# A nanobody interface with the UPF0102 protein KHX55_00645

Target, UPF0102 protein KHX55_00645 from Pseudomonadota: MNNYHAGHFAEKIARWFLFFKGYRLIAQNYITGRGTNAGEVDLIVCRGKTLVFVEVKKRSSPERAAYAVLPAQQRRIRRAAEVFLAKHPQFKDYNIRFDAFLVCFPCRFLHLISVF

Starting nanobody, numbered sequentially like the target: QVKLEESGGGLVQAGRSLRLSCAASEHTSSIIGMGWFRQAPGKERESVAVIRVSDGRTSYADSVKGRFTISRDNAKKTLYLQMNSLKPEDTAVYYCAAGDRYYELYISWGQGTQVTVSS

Co-folded model of the target and the binder:
Amino acid sequence: MNNYHAGHFAEKIARWFLFFKGYRLIAQNYITGRGTNAGEVDLIVCRGKTLVFVEVKKRSSPERAAYAVLPAQQRRIRRAAEVFLAKHPQFKDYNIRFDAFLVCFPCRFLHLISVF
Amino acid sequence: QVKLEESGGGLVQAGRSLRLSCAASEHTSSIIGMGWFRQAPGKERESVAVIRVSDGRTSYADSVKGRFTISRDNAKKTLYLQMNSLKPEDTAVYYCAAGDRYYELYISWGQGTQVTVSS
């Protein structure tokens, strides 16, 4: 019935690992508007002076990591980052990074740093 | 991979306390965090409490803040969950979990222990 995707459980696991790595959660499921050009990203976290926009993806295996975030989705994530930064000037001096977090059901995960 | 074994579950009256334990079969430096999750019938598994190994910082679900306390005994390789002021809505299977970064990120899960809170 429901499409299987990186749903609530996968995002909870990503948040736990990011917390373990010292990241602080800033926002989750950030969406900037309506339509096909709306920005969206699963997680926004920070550590030190680095603000990270993280997309959580479900994969059948880690071998497909090279194409973890397709160009269309990268554009939406970059749009979300633009809007978020415009609305939150406290981050104006932060380094900006775009990561992916792969969930390889049932127990394996891969954090791909600075993938676009 | 670390093996986890929970104990301490059972039937308890509302308002009372229960202490869960989770023994790790082997300590490794690749473990970066541990925590407790729970799953009530018909619901998604949810985070209850987590502790970060590097600095001992903890995080709790809003529904348990002030009532539950997570702690870790590094010498005994044991994780604890002290559950005070128990409510019927705390009824669930409680799972110990460990986040491991050996090779890649991995989660080891315990088998779960049933906690049932009667009114």
């Amino acid at each position: 019935m429901n499409n299987y995707h990186a749903g609530h459980f996968a995002e909870k696991i990503a948040r736990w690992f990011l917390f373990f790595k010292g990241y602080r959660l800033i926002a989750q499921n950030y969406i900037t508007g309506r339509g096909t050009n709306a920005g969206e990203v699963d997680l926004i976290v920070c550590r030190g002076k680095t603000l990270v926009f993280v997309e959580v993806k479900k994969r059948s295996s880690p071998e497909r990591a090279a194409y973890a975030v397709l160009p269309a989705q990268q554009r939406r994530i970059r749009r979300a980052a633009e809007v978020f930064l415009a609305k939150h000037p406290q981050f104006k001096d932060y380094n900006i990074r775009f990561d992916a977090f792969l969930v390889c059901f049932p127990c394996r995960f891969l954090h791909l740093i600075s993938v676009f | 991979q670390v093996k986890l074994e929970e104990s301490g579950g059972g039937l308890v009256q509302a308002g009372r306390s229960l202490r869960l334990s989770c023994a790790a079969s082997e300590h490794t430096s690749s473990i970066i965090g541990m925590g407790w999750f729970r799953q009530a019938p018909g619901k998604e598994r949810e985070s209850v409490a987590v502790i970060r190994v590097s600095d001992g910082r903890t995080s709790y679900a809003d529904s348990v803040k002030g009532r539950f306390t997570i702690s870790r005994d590094n010498a005994k390789k044991t994780l604890y969950l002290q559950m005070n002021s128990l409510k019927p809505e705390d009824t669930a299977v409680y799972y110990c979990a460990a986040g491991d970064r050996y090779y890649e990120l991995y989660i080891s899960w315990g088998q779960g222990t049933q906690v049932t809170v009667s009114s």

All structures and effects described here are computed predictions, and none has been confirmed by experiment.

## The binder's loops against target F17 and F20

The first step combined I32W in CDR1 with I107F in CDR3. Binder I32 had rested on target F17 and F20, while I107 had packed against target I13, F17 and F109 and made a backbone hydrogen bond to C107. The variant underperformed the starting design in silico and was dropped. It could not be placed reliably on the target, perhaps because one or both rings were too bulky.

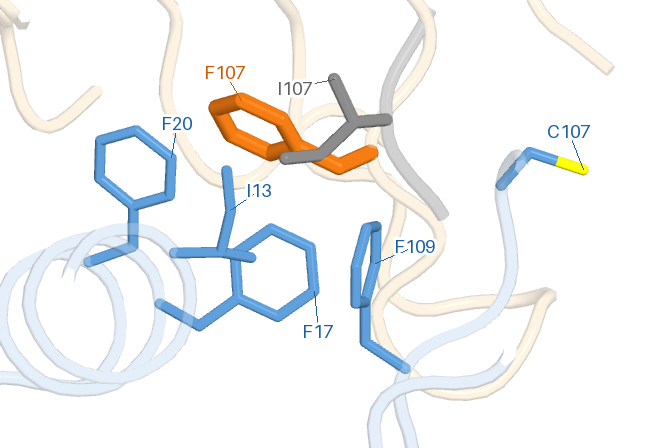
I107F near target I13, F17 and F109, with the old side chain gray, the new one orange and target residues blue. Each close-up shows one of several predicted models, with close polar atoms joined by dashes; only those that persist from model to model count as bonds in the text.

G33W in CDR1 was then paired with R52M in CDR2. Binder G33 had only grazed target F20, whereas R52 had lain against target F19 and F20 and hydrogen-bonded to the F19 backbone. Predicted affinity was far lower, and the starting design remained the baseline. No dependable pose emerged. Crowding by tryptophan and the loss of arginine's hydrogen-bond donors were both plausible causes.

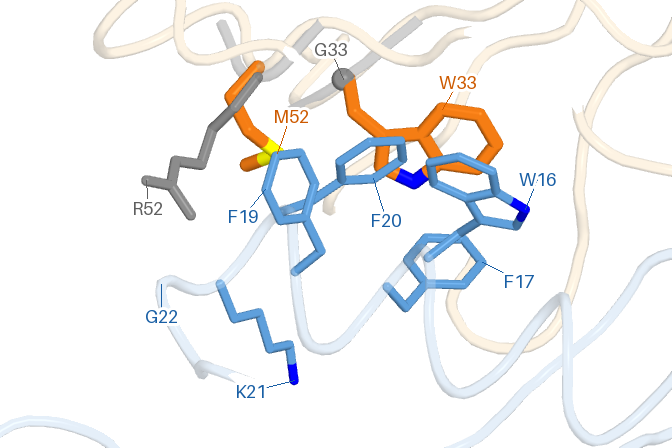
G33W and R52M laid onto the earlier pose, near target W16, F19 and F20.

Next came S59Y in CDR2 and G99F in CDR3. Binder S59 had contacted target F19, and G99 had made marginal contact with target F17 and F20. The pair outperformed the baseline in silico and replaced it. Y59 lay against target W16, and F99 reached target I13, W16, F17 and F20, although binder I32 lost target F17 and binder W109 lost target I13. The new phenylalanine probably filled a gap over the hydrophobic helix face, but its contribution was not separated from the tyrosine's.

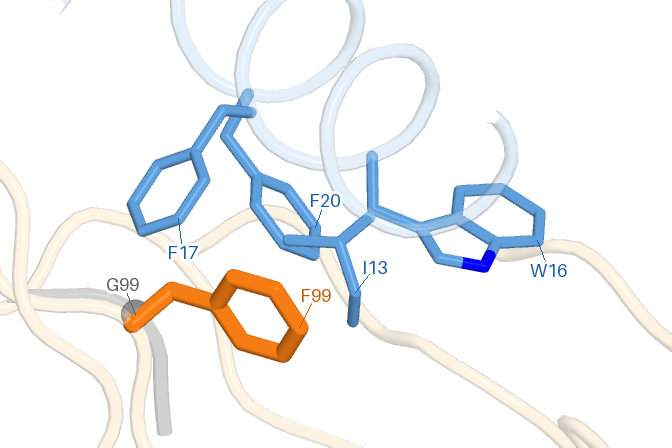
G99F among target I13, W16, F17 and F20.

## Around target W16 and F19

V50P changed a CDR2 valine that, in the new baseline, packed against target W16 and F20. Predicted affinity was higher, and the proline was carried forward. P50 kept both partners and added target F19. Binder F37 gained target I13, while binder R57 and Y59 lost their packing on target F19 and W16, respectively. The compact, nonpolar proline ring may have fitted the three aromatic side chains more closely.

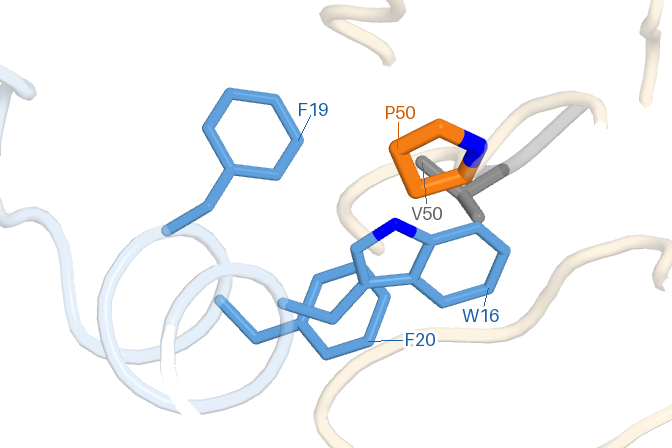
V50P beside target W16, F19 and F20.

The following step joined G33I to R57Q in CDR2. Binder G33 and R57 had merely brushed target F20 and F19, respectively. This variant underperformed by a large margin in silico and was discarded. With no trustworthy pose, the contacts could not show which mutation was responsible.

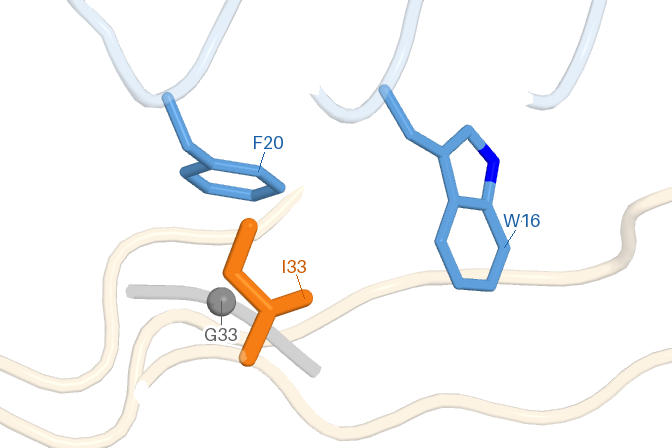
G33I near target W16 and F20.

G33I was then made alone, replacing the glycine at the edge of target F20. Predicted affinity was again far lower, so G33 stayed. The complex still had no reliable arrangement, showing that the isoleucine sufficed for the loss without R57Q. The glycine's faint contact probably concealed a need for very little bulk, or for a backbone shape that other residues adopt poorly.

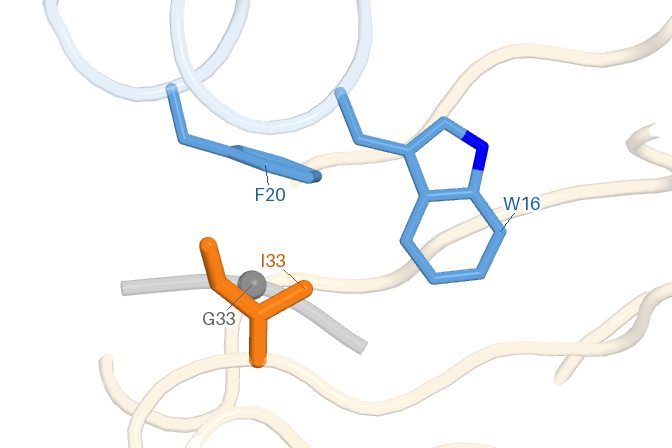
The single mutation G33I, with target W16 and F20.

G33L and R52L placed leucines at the glycine bordering target F20 and at the arginine that hydrogen-bonded to target F19. In silico, the pair greatly underperformed the baseline and was set aside. The nanobody adopted a different pose, with L33 on target F17 and F20 and L52 on target F17 and F109. These hydrophobic contacts apparently could not compensate for leaving the original arrangement.

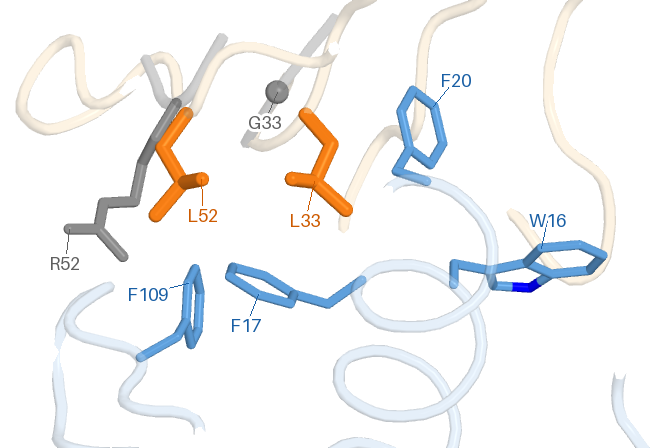
G33L and R52L near target W16, F17, F20 and F109, with the old binder laid onto the new pose.

P50I replaced the proline nestled against target W16, F19 and F20. The result was a lower predicted affinity, and P50 was retained. I50 held target W16 and F20 but not F19, and binder Y59 also traded F19 for W16. This resembled the earlier valine arrangement, suggesting that a branched side chain fitted less well than the ring.

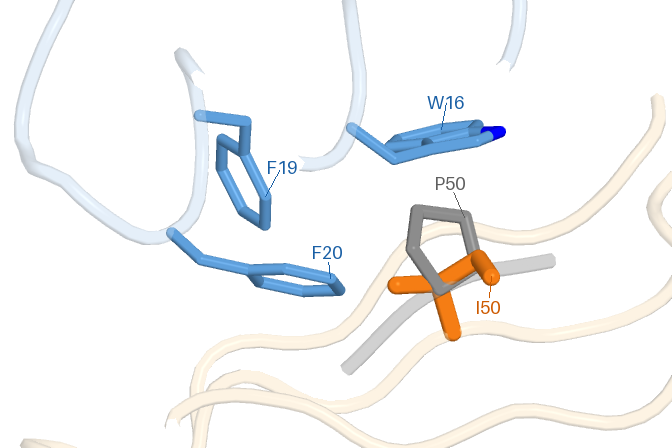
P50I against target W16, F19 and F20.

Another step combined G35K in CDR1 with T58S in CDR2. Binder G35 had scarcely touched target W16, and T58 had been equally peripheral to target F19. Predicted affinity fell far below that of the unchanged baseline. No convincing pose was found. A long, charged lysine beside the hydrophobic face seemed a likelier cause than the conservative serine, although neither was tested alone.

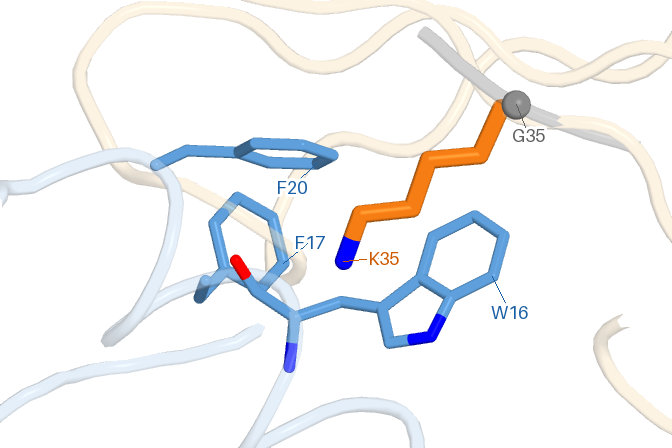
G35K laid onto the earlier pose, near target W16, F17 and F20.

## CDR3 and the target strand

I107A shortened the binder residue that packed against target I13, F17 and F109 and bonded to the backbone of target C107. The variant matched the baseline in silico, more or less, and was not adopted. A107 kept the backbone bond and the F109 contact. In the framework, E44 gained a hydrogen bond to the target F9 backbone, and S47 packed on target K12 and hydrogen-bonded to W16. Either these gains offset the lost packing, or the isoleucine's bulk had mattered little.

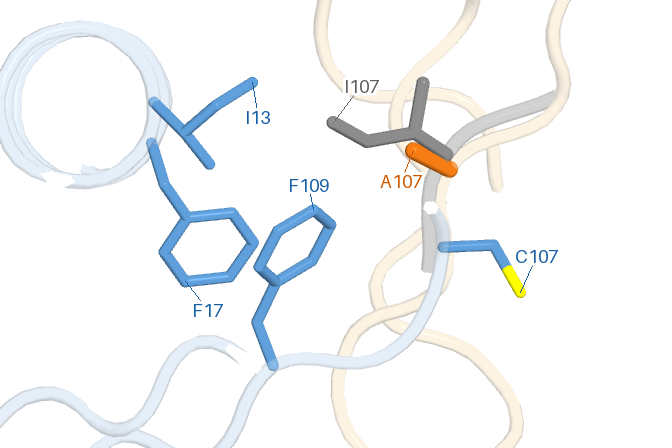
I107A with target I13, F17, C107 and F109.

## CDR1 and CDR2 on the aromatic helix face

P50T put a small polar residue in place of the proline touching target W16, F19 and F20. It underperformed in silico, leaving the baseline intact. Like isoleucine, T50 missed target F19, and binder Y59 shifted from F19 to W16. Binder F37 lost target F9 and I13, while binder E44 gained a hydrogen bond to target H8. Since polar and nonpolar replacements both fell short, shape probably mattered more than polarity.

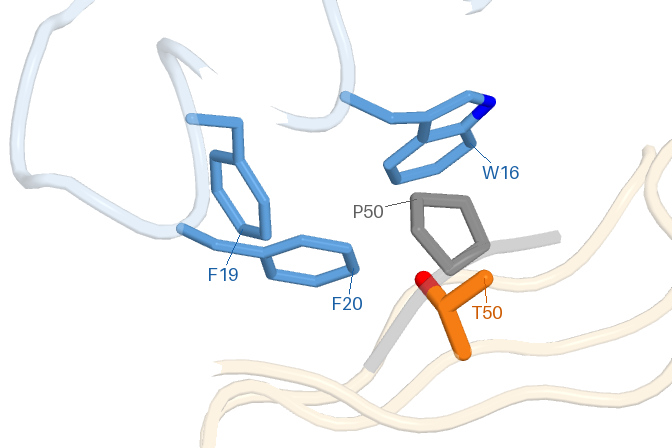
P50T alongside target W16, F19 and F20.

I51L and Y59F were made together in CDR2, where I51 had skimmed target F20 and Y59 had packed on target F19. Predicted affinity was essentially unchanged, and neither was kept. L51 remained peripheral, while F59 contacted target R15 and F19. The tyrosine hydroxyl therefore appeared dispensable.

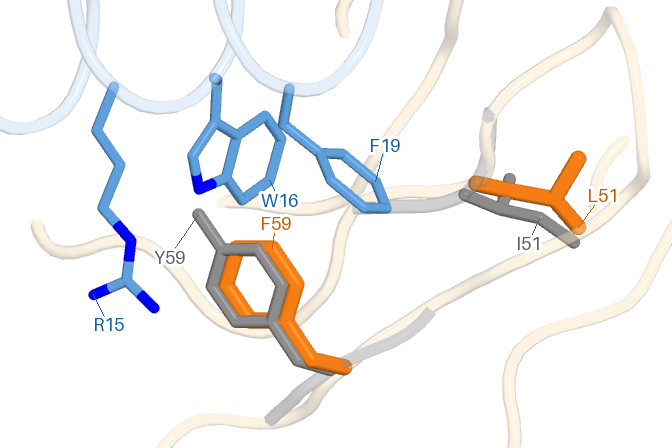
Y59F and I51L near target R15, W16 and F19.

I32A was next combined with P50I. In this baseline, binder I32 lay on target F17 and F20, and P50 on target W16, F19 and F20. A large drop in predicted affinity followed, and both mutations were rejected. A32 retained only target F20, I50 again missed F19, and binder Y59 gained target W16 while binder F37 lost it. The drop exceeded that from P50I alone, suggesting that the reach of I32 to target F17 was useful.

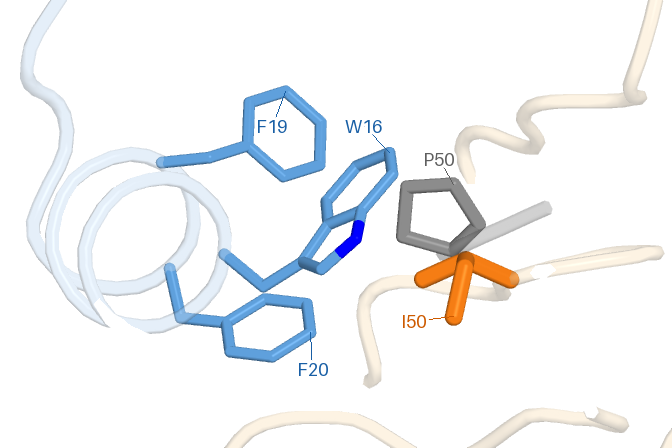
P50I in the double mutant, with target W16, F19 and F20.

I32L exchanged the isoleucine on target F17 and F20 for its isomer. It performed about as well as the baseline in silico, and I32 stayed. L32 preserved both contacts, so a medium-sized aliphatic group seemed to matter more than its branching.

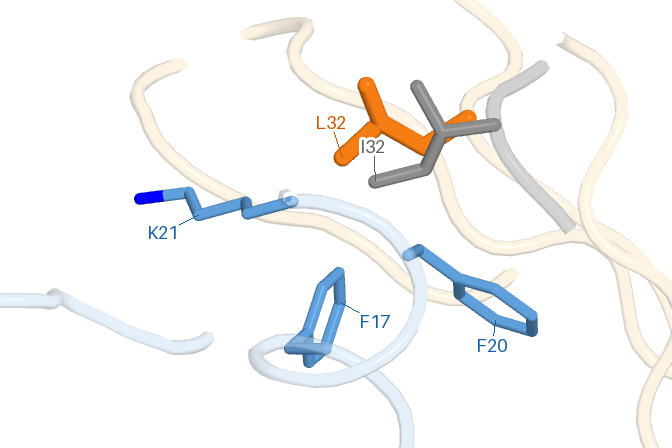
I32L near target F17, F20 and K21.

## Beside target R108 and F19

R101I and Y106D altered CDR3. Binder R101 had no consistent target partner, and Y106 had packed against target R108. The variant outperformed in silico and became the baseline. I101 just reached target F17, and D106 only grazed target C107. Binder F37 and S47 gained packing on target K12, S47 hydrogen-bonded to target W16, and binder I107 lost target F17. These contacts did not clearly explain the gain. A more negative loop may have suited the positively charged target R108, although D106 formed no salt bridge.

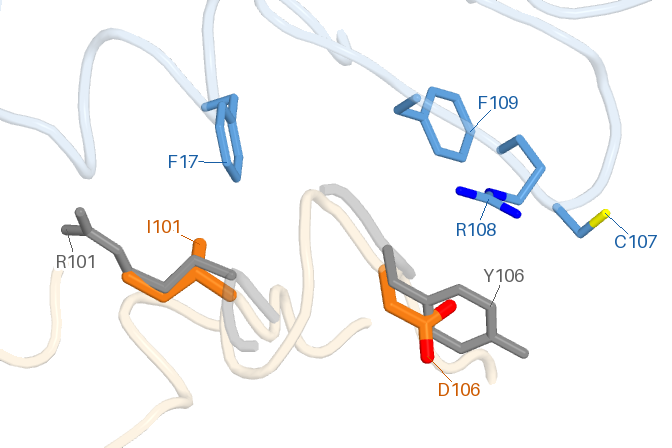
Y106D and R101I near target F17, C107, R108 and F109.

R52A was paired with the reversion D106Y. Binder R52 had packed on target F19 and F20 and bonded to the F19 backbone, while D106 had lightly touched target C107. Predicted affinity was lower, so both earlier residues remained. A52 hardly reached target F20, and Y106 packed on target C107 and R108. Binder R57 took over the F19 hydrogen bond and binder Y59 formed one to target W16, but the recently gained F37 and S47 contacts disappeared. Either the shortened side chain or the lost negative charge could have been responsible.

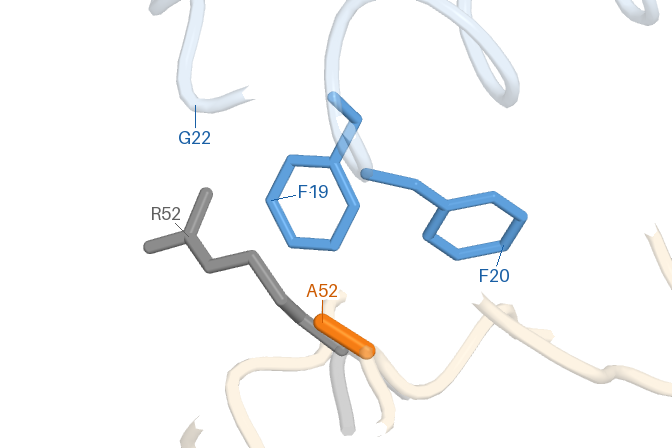
R52A beside target F19, F20 and G22.

G33F and Y59W enlarged the binder glycine next to target F20 and the tyrosine lying on target R15 and F19. The pair underperformed in silico and was not retained. The pose changed, placing F33 against target W16, F17, F20 and F109, and W59 against target F17 and K21. As in the other variants at position 33, the added bulk may have been incompatible with the original fit.

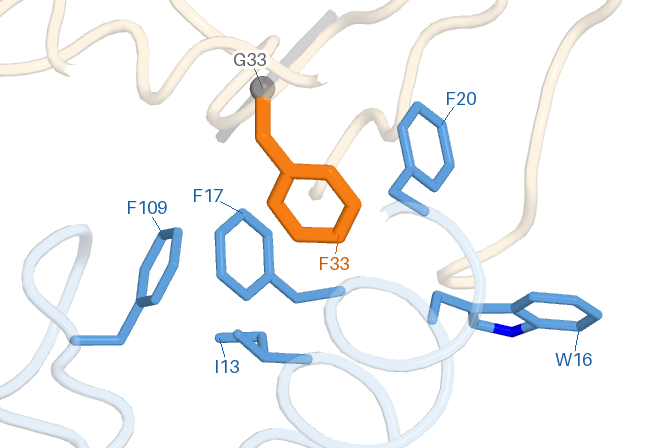
G33F among target I13, W16, F17, F20 and F109, with the old binder laid onto the new pose.

## What the target asks of a binder

The best design carried V50P, S59Y, G99F, R101I and Y106D. It far outperformed the starting nanobody in silico, with moderate confidence in its modelled interface.

Final sequence: QVKLEESGGGLVQAGRSLRLSCAASEHTSSIIGMGWFRQAPGKERESVAPIRVSDGRTYYADSVKGRFTISRDNAKKTLYLQMNSLKPEDTAVYYCAAFDIYYELDISWGQGTQVTVSS

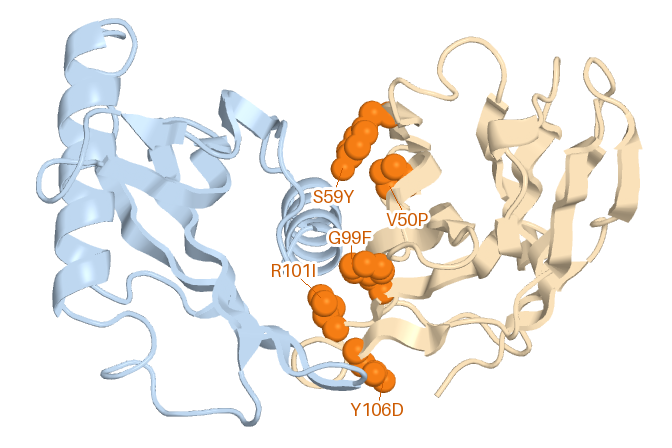
The final complex, with the target pale blue, the binder pale orange and the side chains that differ from the start as orange spheres.

The predictions favored close hydrophobic coverage of target I13, W16, F17, F19 and F20. On the binder, this meant proline at 50, isoleucine or leucine at 32, and phenylalanine at 99, introduced together with an aromatic ring at 59 that could be tyrosine or phenylalanine. R52 supplied both packing and a hydrogen bond to the target F19 backbone. Framework F37, E44, R45, S47 and W109 covered the helix from target F9 to W16.

Along the target strand, the preferred design used binder L105 and I107 against target F109, and a salt bridge from binder E104 to target R108. Alanine was tolerated at binder 107, and I101 with D106 was favored as a pair.

The predictions argued against enlarging binder G33 or putting branched residues at 50. Replacing R52, placing lysine at 35, shrinking I32 and putting large rings at 32 and 107 also looked unfavorable, although these were seen only in combination. A lightly contacting glycine was thus no sure sign of free space: position 99 accommodated a ring, whereas every variant with a side chain at 33 had lower predicted affinity.